# Side-chain replacements in an antibody Fv against an MmcQ/YjbR protein

The target was an MmcQ/YjbR family DNA-binding protein from Lacibacter luteus. Its site was largely helical, mixing hydrophobic, acidic and basic side chains, with adjoining loops and the C-terminal tail.

Target sequence: MISNKDFCAMLLSFAEVKEEPHFDKRSFRVKKKIVATLDELNQTACVKLTATEQSVYCLIDETIIKAVPNKWGLQGWTFIYLKKIKKNLLYDVIVSSYCSVAPRSLAQQYLK

Starting Fv: VH: EVKLVESGGDLVKPGGSLKLSCAASGFSLSDYRMSWVRQTPDKRLEWVATINAGVSDTYYPDSVKGRFTISRDNAKNTLYLQMSSLKSEDTAMYYCARSLLVTSTVIGYWGQGTTVTVSS VL: DIELTQSPSSLTVTAGEKVTMSCKSSQSLLDKKFNDDELTWYQQKPGQPPKLLIYWADSRLSGVPDRFTGSGSGRDFTLTISSVQAEDLAVYYCQNSLKLPITFGAGTKLELK

Modelled complex:
């Protein structure tokens, strides 16, 4: 559904987001904080959400959006399966992640 | 769990004022678009106010503009609707509403409502 | 403003029958940024607030039974209940979720015989 290329383009469209290597994955960061990582082989992204947001998104469709099963999941790290997700839901999740790590002055433009 | 609980509905005379409250729990009010939607006795649904997340821009239809003011107190996690110059047409059940998702324009969550009756 | 016209205004059917109701918009509800239609369906049972069923024209909210299907695009939208159950007695509203002002259809009342 969402290609690795389209995912990367979406992340880089956010203010001051830069791509950096992260072990065998790609990472997208604002002010050095990770907004998302991409596992190209499995077409899986990982994003950081607040516990409240993680709970809401997982209830939308837990086959597409699922908390990481270890302590990182308890800290808000959440898997997204790019093969199944709709573009507008992905955008919403990325906005949530970006706003959880970016300064409010940058994040404000994405809140409606 | 997202919860919205309205209060403050009452019987008022035309020209009167009333302030409605909506206590929110399970999320931070500052992160979501919040709205008031009313249901008139003929069962029609009408949007009456929206406050955006972030900078708190507010929006109203012409029918209530200048008479109604939406606001929130983030410390109390409470949404308000200040109504003035009330008319018989304002008689309705008033619902507090939250958007479905952070960027969504879809209303995802509704309270149980509070009844406002404007009658001489 | 976007005007929504729902038809019919009411329906009386037998349990188990297929029900189809229409929502027509005065303007296209297509969101060109995401290529989806911003039409929302709500169910309101007597004495209850509206409840979200379908968003983005065809996306069923988690927990909504499979018998509810949203379809259509542009200006013409349909809510279908494939086999009506007793608990489906309600008024069904469509809503423009594309832009302000937020507008609603007048509703379709579903009754069982």
């Amino acid at each position: 559904m969402i290609s690795n290329k389209d995912f990367c383009a979406m992340l880089l469209s956010f203010a001051e987001v830069k791509e950096e290597p992260h072990f065998d994955k790609r990472s997208f960061r604002v002010k050095k904080k990770i907004v998302a990582t991409l596992d190209e082989l499995n077409q899986t992204a990982c994003v950081k959400l607040t516990a409240t947001e993680q709970s809401v998104y997982c209830l939308i469709d837990e086959t597409i959006i699922k908390a990481v099963p270890n302590k990182w999941g308890l800290q808000g790290w959440t898997f997204i399966y790019l093969k199944k997700i709709k573009k507008n839901l992905l955008y919403d999740v990325i906005v949530s992640s970006y706003c959880s790590v970016a300064p409010r002055s940058l994040a404000q433009q994405y809140l409606k | 769990e997202v919860k919205l609980v309205e209060s403050g509905g009452d019987l008022v005379k035309p020209g009167g004022s009333l302030k409605l409250s909506c206590a929110a729990s399970g999320f931070s009010l500052s992160d979501y678009r919040m709205s008031w939607v009313r249901q008139t006795p003929d069962k029609r649904l009408e949007w009456v106010a929206t406050i955006n997340a972030g900078v708190s821009d507010t929006y109203y239809p012409d029918s209530v503009k200048g008479r109604f003011t939406i606001s929130r107190d983030n410390a109390k996690n409470t949404l308000y609707l200040q109504m003035s110059s009330l008319k018989s047409e304002d008689t309705a059940m008033y619902y507090c509403a939250r958007s479905l998702l952070v960027t969504s324009t879809v209303i995802g969550y509704w309270g149980q409502g509070t009844t406002v009756t404007v009658s001489s | 403003d976007i005007e929504l016209t729902q038809s019919p205004s009411s329906l009386t059917v037998t349990a188990g029958e297929k029900v189809t109701m229409s929502c027509k918009s005065s303007q296209s509800l297509l969101d060109k940024k995401f290529n989806d239609d911003e039409l929302t369906w709500y169910q309101q049972k007597p004495g209850q607030p509206p409840k979200l069923l379908i968003y983005w024209a065809d996306s069923r909210l988690s927990g909504v039974p499979d018998r509810f299907t949203g379809s259509g695009s542009g200006r013409d939208f349909t809510l279908t209940i494939s086999s009506v159950q007793a608990e489906d007695l309600a008024v069904y509203y469509c809503q423009n979720s594309l832009k302000l002002p937020i507008t609603f259809g007048a509703g379709t009342k579903l009754e069982l015989k």

Binder residues are marked HC (heavy chain) or LC (light chain), and unmarked residues are the target's. Numbering is sequential along each chain, not by an antibody scheme. All structures and effects on binding were computed, not measured.

## Trial 1

Glutamine in place of HC Asn52, tyrosine in place of HC Ala53, asparagine in place of HC Val102 and asparagine in place of LC Lys33 lowered predicted affinity sharply. In CDR-H3, HC Val102 had packed against Val95 and hydrogen-bonded through its backbone to Asp92, while HC Asn52 in CDR-H2 lay against Lys112. The variant had no reliable pose, leaving the cause unresolved.

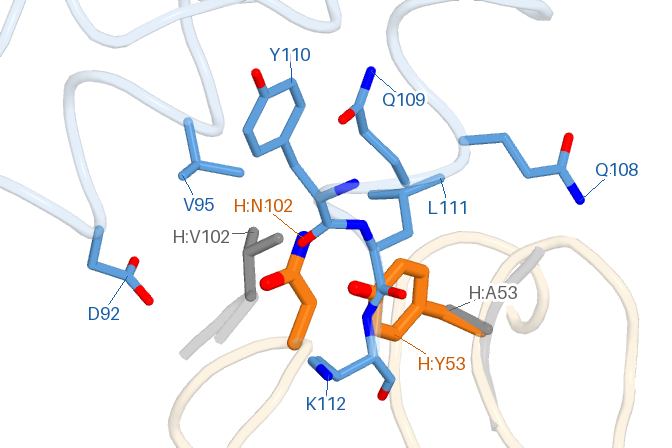
Asparagine at HC 102 and tyrosine at HC 53, overlaid on the earlier pose near Asp92, Val95 and Lys112, with old side chains gray, new ones orange and target residues blue. Only one of the repeated predictions is pictured each time, with dashes for its possible hydrogen bonds; a bond that most other predictions lack is treated as absent in the text.

## Trial 2

With glutamine in place of HC Ser30, phenylalanine in place of HC Leu101, leucine in place of LC Tyr55 and tryptophan in place of LC Ser62, the design ranked far worse. HC Leu101 had nestled among Tyr57, Ile60, Leu89 and Asp92, and LC Ser62 had hydrogen-bonded to the Leu59 backbone. Aromatic rings may have fitted these places poorly, but no dependable pose emerged.

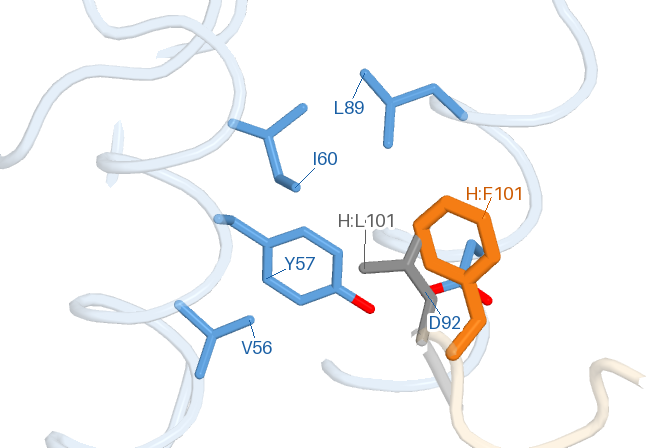
Phenylalanine at HC 101, overlaid on the earlier pose beside Tyr57, Ile60 and Leu89.

## Trial 3

Glutamine in place of HC Asn52, tyrosine in place of HC Leu101 and threonine in place of LC Asp36 caused a large fall in predicted affinity. The complex could not be modelled confidently. Both the leucine's hydrophobic fit and the hydrogen bond from LC Asp36, in CDR-L1, to Asn88 were at stake.

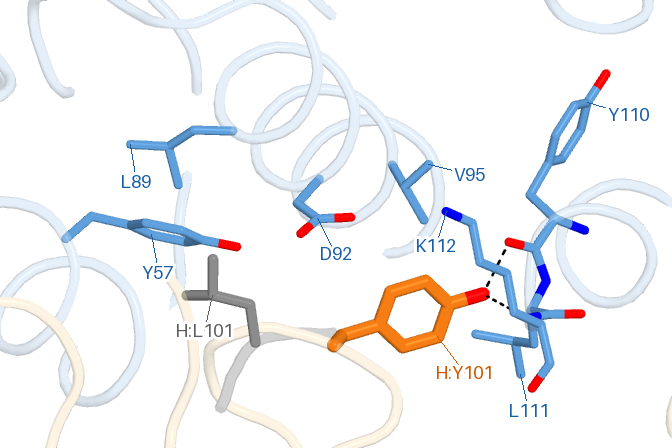
Tyrosine at HC 101, with Tyr57, Leu89 and Asp92.

## Trial 4

Predicted affinity decreased with isoleucine in place of HC Gly26, aspartate in place of HC Gly54 and arginine in place of LC Lys33. All three positions had only grazed the target. HC Ile26 gained a backbone hydrogen bond to Thr52, HC Asp54 paired with Arg104 and packed against Leu111, and HC Arg33 bonded to the Lys112 backbone. These gains did not explain the decrease.

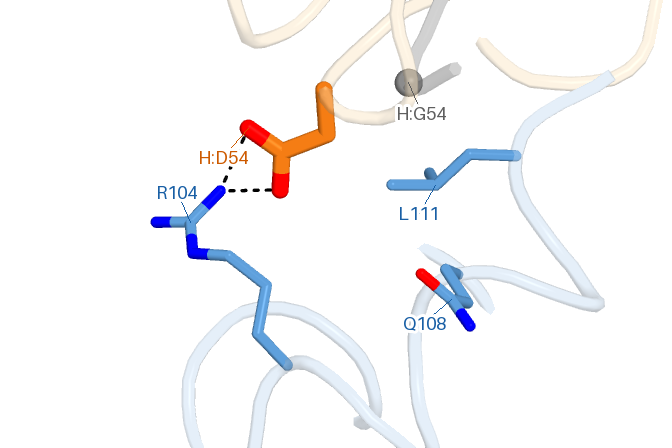
Aspartate at HC 54, with Arg104, Gln108 and Leu111.

## Trial 5

Arginine in place of HC Val102 and proline in place of LC Trp56 ranked worse. The tryptophan, in CDR-L2, had covered Asn88 and Leu89. Proline offers much less surface and constrains the backbone, but the uncertain pose left either replacement a possible cause.

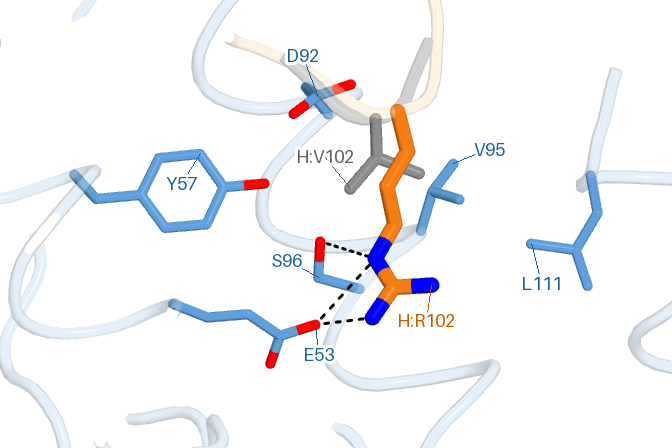
Arginine at HC 102, with Glu53, Asp92 and Ser96.

## Trial 6

Tyrosine in place of HC Asn52, glycine in place of HC Ser104, tyrosine in place of LC Phe34 and asparagine in place of LC Asp36 decreased predicted affinity. LC Phe34 had rested against Lys87, Asn88 and Tyr91. Adding a hydroxyl there and removing a nearby charge may have disturbed CDR-L1, though no trustworthy pose was obtained.

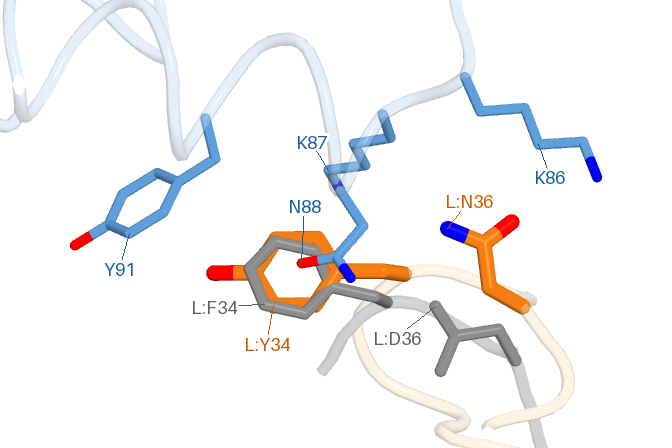
Tyrosine at LC 34 and asparagine at LC 36, with Lys86, Lys87, Asn88 and Tyr91.

## Trial 7

Given glycine in place of HC Leu101, glutamate in place of LC Asp36 and phenylalanine in place of LC Leu61, the Fv ranked far worse and had no reliable pose. Glycine removed the side chain that had occupied the hydrophobic patch, and glutamate lengthened the partner of Asn88. LC Leu61 had only brushed Ile60.

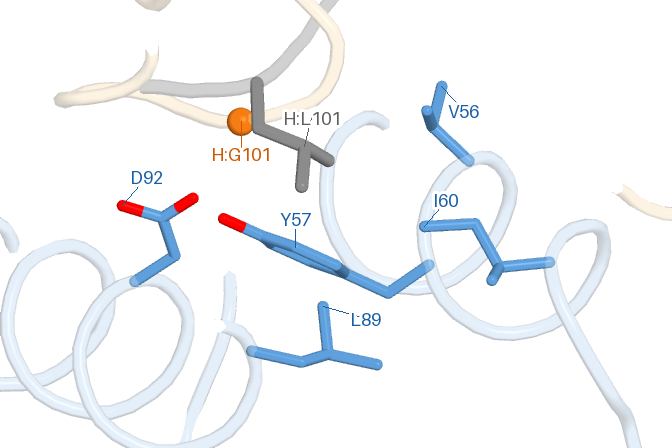
Glycine at HC 101, with Tyr57, Ile60 and Leu89.

## Trial 8

Glycine in place of HC Val55 and arginine in place of HC Val102 increased predicted affinity, and both were carried forward. HC 55 lost its packing against Gln108. HC Arg102 kept the backbone bond to Asp92 and traded packing on Val95 for a salt bridge with Glu53 and a hydrogen bond and packing with Ser96. A long cation plausibly suited this acidic patch, suggesting that the proline had been the liability in trial 5.

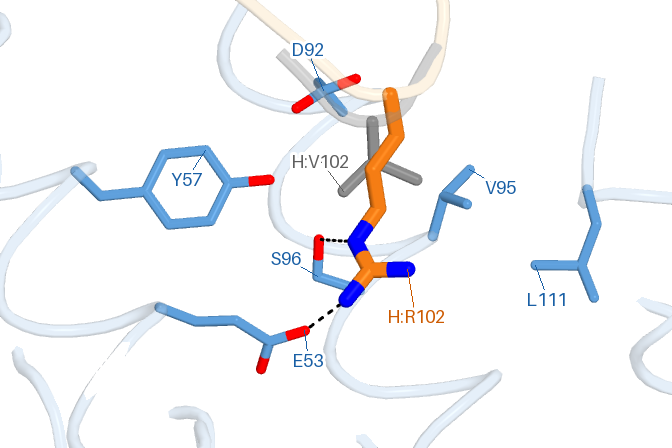
Arginine at HC 102, with Glu53, Asp92, Val95 and Ser96.

## Trial 9

Glutamate in place of HC Gly54, asparagine in place of HC Tyr109 and phenylalanine in place of LC Ser59 ranked far worse than the best design so far. The HC positions had made only marginal contact, whereas LC Ser59 had hydrogen-bonded to Lys86, which a phenyl ring cannot do. The pose was too uncertain to confirm that explanation.

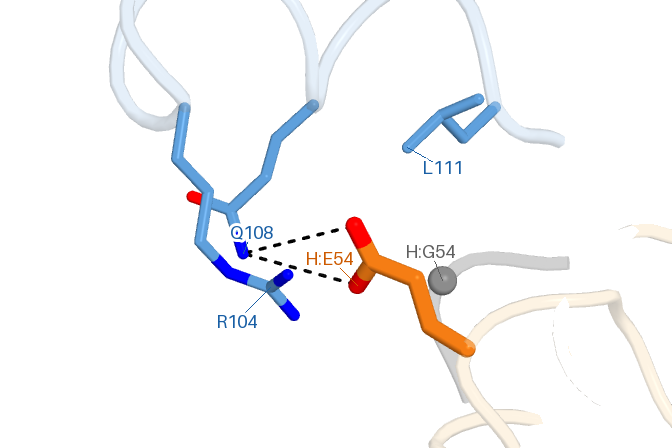
Glutamate at HC 54, with Arg104, Gln108 and Leu111.

## Trial 10

Lysine in place of HC Arg33, leucine in place of HC Ala53, serine in place of HC Gly54 and tryptophan in place of LC Phe34 left predicted affinity essentially unchanged, and none was kept. LC Trp34 covered the same residues as phenylalanine, and HC Leu53 still met Leu111, so both sites apparently had room. HC 33 lost its bond to the Lys112 backbone, and HC Arg102 its packing against Ser96.

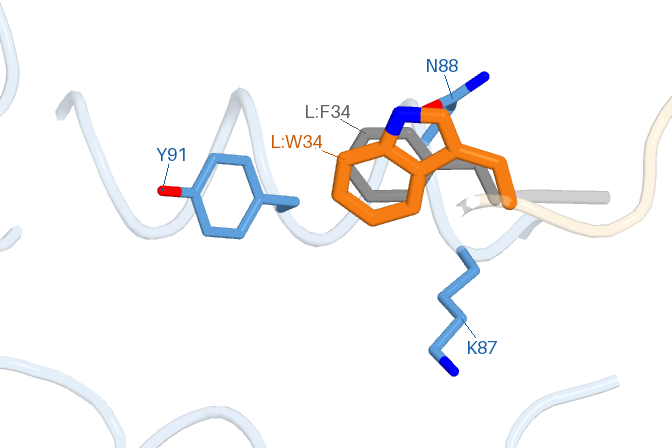
Tryptophan at LC 34, with Lys87, Asn88 and Tyr91.

## Trial 11

Predicted affinity fell steeply with leucine in place of HC Gly54 and serine in place of HC Arg102. No convincing pose remained. Short, neutral serine could not reproduce the salt bridge with Glu53, although added bulk near Leu111 may also have contributed.

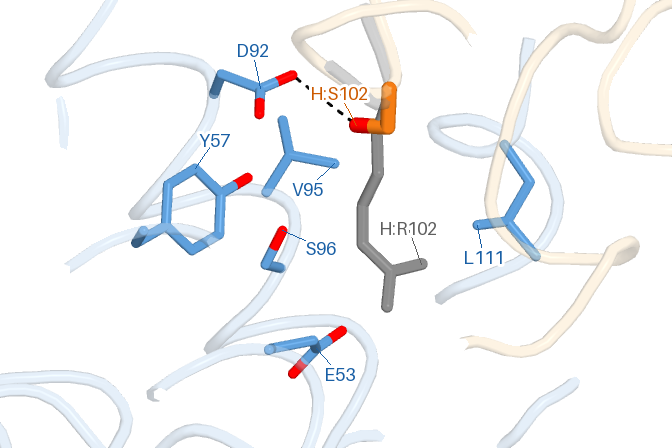
Serine at HC 102, with Glu53, Asp92 and Ser96.

## Trial 12

Isoleucine in place of HC Thr103 and histidine in place of LC Trp56 ranked worse. Lacking a hydroxyl, isoleucine lost the side-chain hydrogen bond to Asp92, as well as packing against Asp92 and Val95. Histidine gained hydrogen bonds with Lys86 and Asn88 but no longer reached Leu89, and HC Leu101 lost contact with Tyr57. The new bonds apparently did not make up for these losses.

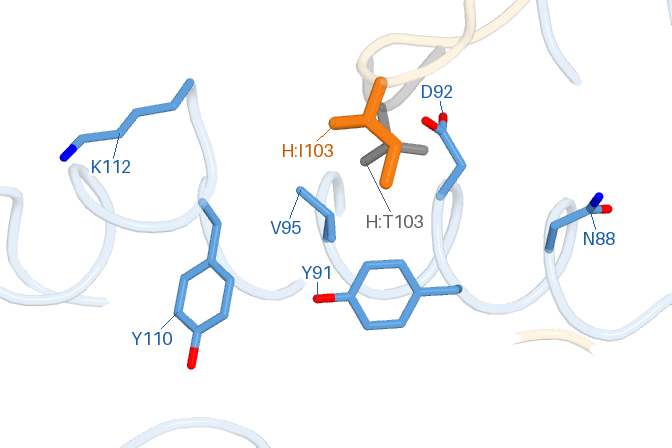
Isoleucine at HC 103, with Tyr91, Asp92 and Val95.

## Trial 13

With glutamate in place of HC Asp31, arginine in place of HC Tyr32 and aspartate in place of HC Asn52, predicted affinity rose, and all three were retained. Neither CDR-H1 position had touched the target consistently. HC Arg32 now formed a salt bridge with Glu53, perhaps outweighing the repulsion between HC Glu31 and that same residue. HC Asp52 stayed against Lys112, whose charge it complemented.

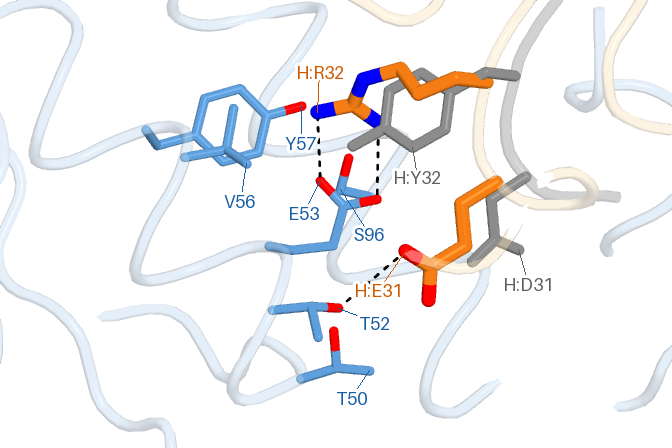
Arginine at HC 32 and glutamate at HC 31, with Thr52, Glu53 and Tyr57.

## Trial 14

Glutamate in place of HC Arg33, tryptophan in place of HC Asp52, arginine in place of HC Leu101 and serine in place of LC Asp36 greatly decreased predicted affinity. The pose became unreliable. The replacements put a charge at the position facing Tyr57 and Leu89, added bulk beside Lys112 and removed the carboxylate that had engaged Lys86 and Asn88.

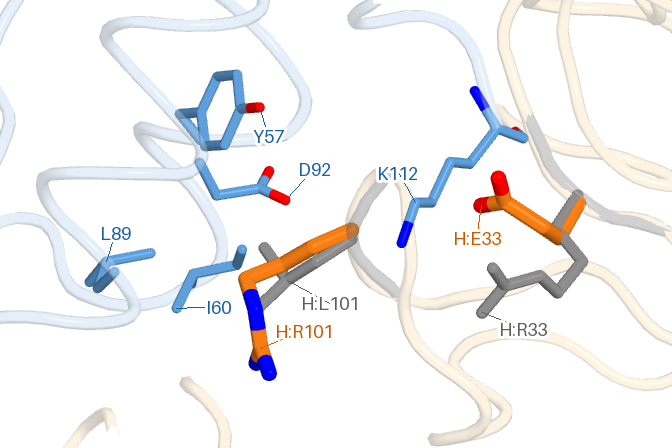
Arginine at HC 101 and glutamate at HC 33, overlaid on the earlier pose with Tyr57, Leu89 and Lys112.

## Trial 15

A variant with alanine in place of HC Leu101, glutamate in place of HC Arg102, phenylalanine in place of HC Tyr109 and isoleucine in place of LC Phe34 ranked far worse. It could not be placed with confidence. Glutamate would probably repel Glu53 and Asp92, while alanine and isoleucine offered less surface at two packing sites.

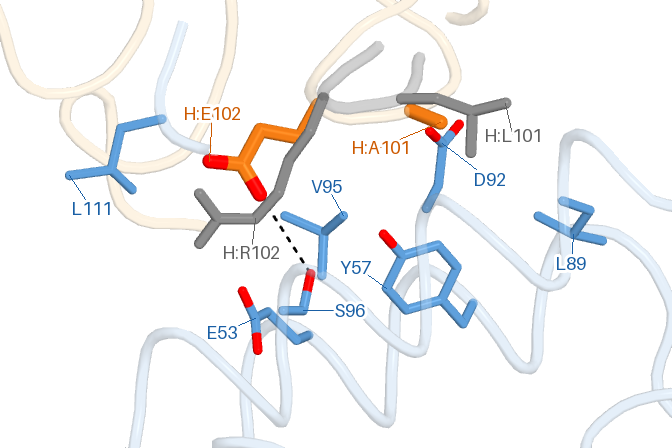
Glutamate at HC 102 and alanine at HC 101, with Glu53, Tyr57, Leu89 and Asp92.

## Trial 16

Threonine in place of HC Ser30, tyrosine in place of HC Thr105, threonine in place of HC Val106 and asparagine in place of LC Asp37 ranked better and were carried forward. Only HC Thr30 reached the target, brushing Leu111. Elsewhere, HC Arg32 gained a hydrogen bond to Tyr57, HC Ala53 packed against Leu111, and HC Gly54 bonded to Leu111 backbone to backbone. The benefit may have come indirectly, through loop shape.

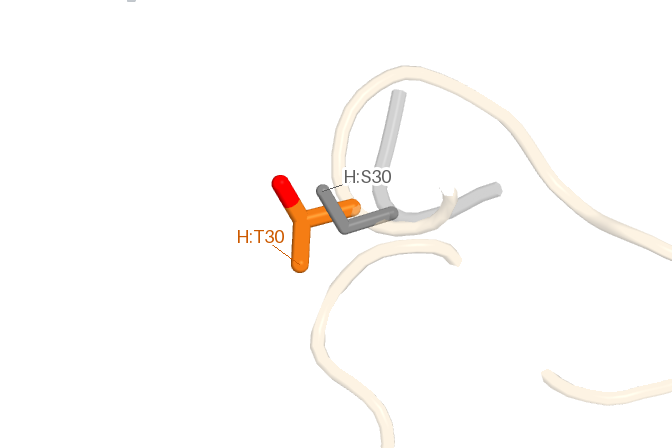
Threonine at HC 30, with no target residue near enough to be drawn.

## Trial 17

Aspartate in place of HC Gly54, serine in place of LC Asp31, aspartate in place of LC Asn35 and alanine in place of LC Glu38 increased predicted affinity and were kept. HC 54 retained its backbone bond to Leu111, and the LC positions made no lasting contact. HC Arg102 added a salt bridge and a hydrogen bond with Asp92, and HC Leu101 regained Leu89. HC Glu31 lost a bond to Thr52, HC Ala53 its packing on Leu111, and HC Thr103 its backbone bond to Asp92. Because HC Asp54 had accompanied a decrease in trial 4, it could not be credited alone.

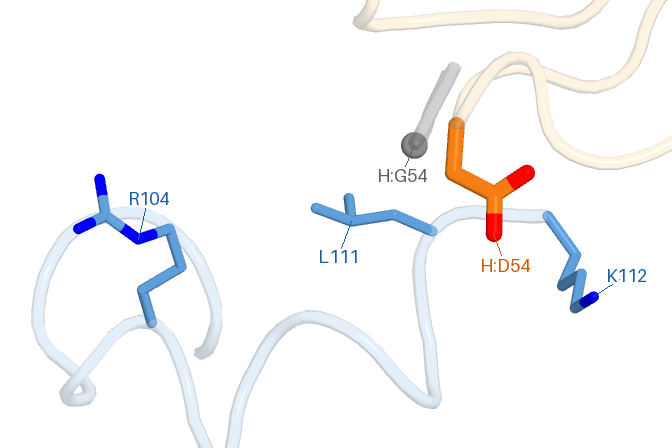
Aspartate at HC 54, with Arg104, Leu111 and Lys112.

## The final design and what the target wants

The best design overall combined the replacements from trials 8, 13, 16 and 17. It ranked far better than the start and had a confidently predicted interface.

Final Fv: VH: EVKLVESGGDLVKPGGSLKLSCAASGFSLTERRMSWVRQTPDKRLEWVATIDADGSDTYYPDSVKGRFTISRDNAKNTLYLQMSSLKSEDTAMYYCARSLLRTSYTIGYWGQGTTVTVSS VL: DIELTQSPSSLTVTAGEKVTMSCKSSQSLLSKKFDDNALTWYQQKPGQPPKLLIYWADSRLSGVPDRFTGSGSGRDFTLTISSVQAEDLAVYYCQNSLKLPITFGAGTKLELK

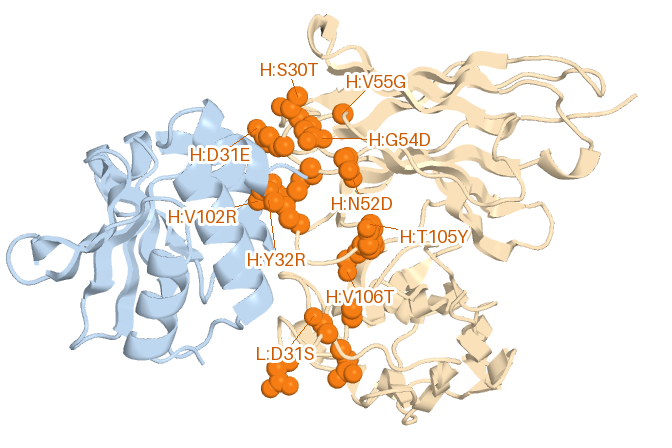
The final complex, with the target pale blue, the binder pale orange and side chains that differ from the start as orange spheres.

No replacement was tested alone, so these preferences are inferences. The predictions favored arginine at HC 32 and HC 102, facing Glu53 and Asp92, and acidic or small polar residues at LC 36, 58 and 59, facing Lys86. They favored leucine at HC 101 against Leu89, threonine at HC 103 beside Tyr91, a large aromatic at LC 34 over Lys87, Asn88 and Tyr91, and tryptophan at LC 56 against Asn88. CDR-H2 held the tail through packing on Lys112 and a backbone bond to Leu111.

The predictions argued against replacing HC Leu101 or LC Asp36, since every variant that did so ranked worse. They also disfavored serine or glutamate in place of HC Arg102, and proline or histidine in place of LC Trp56.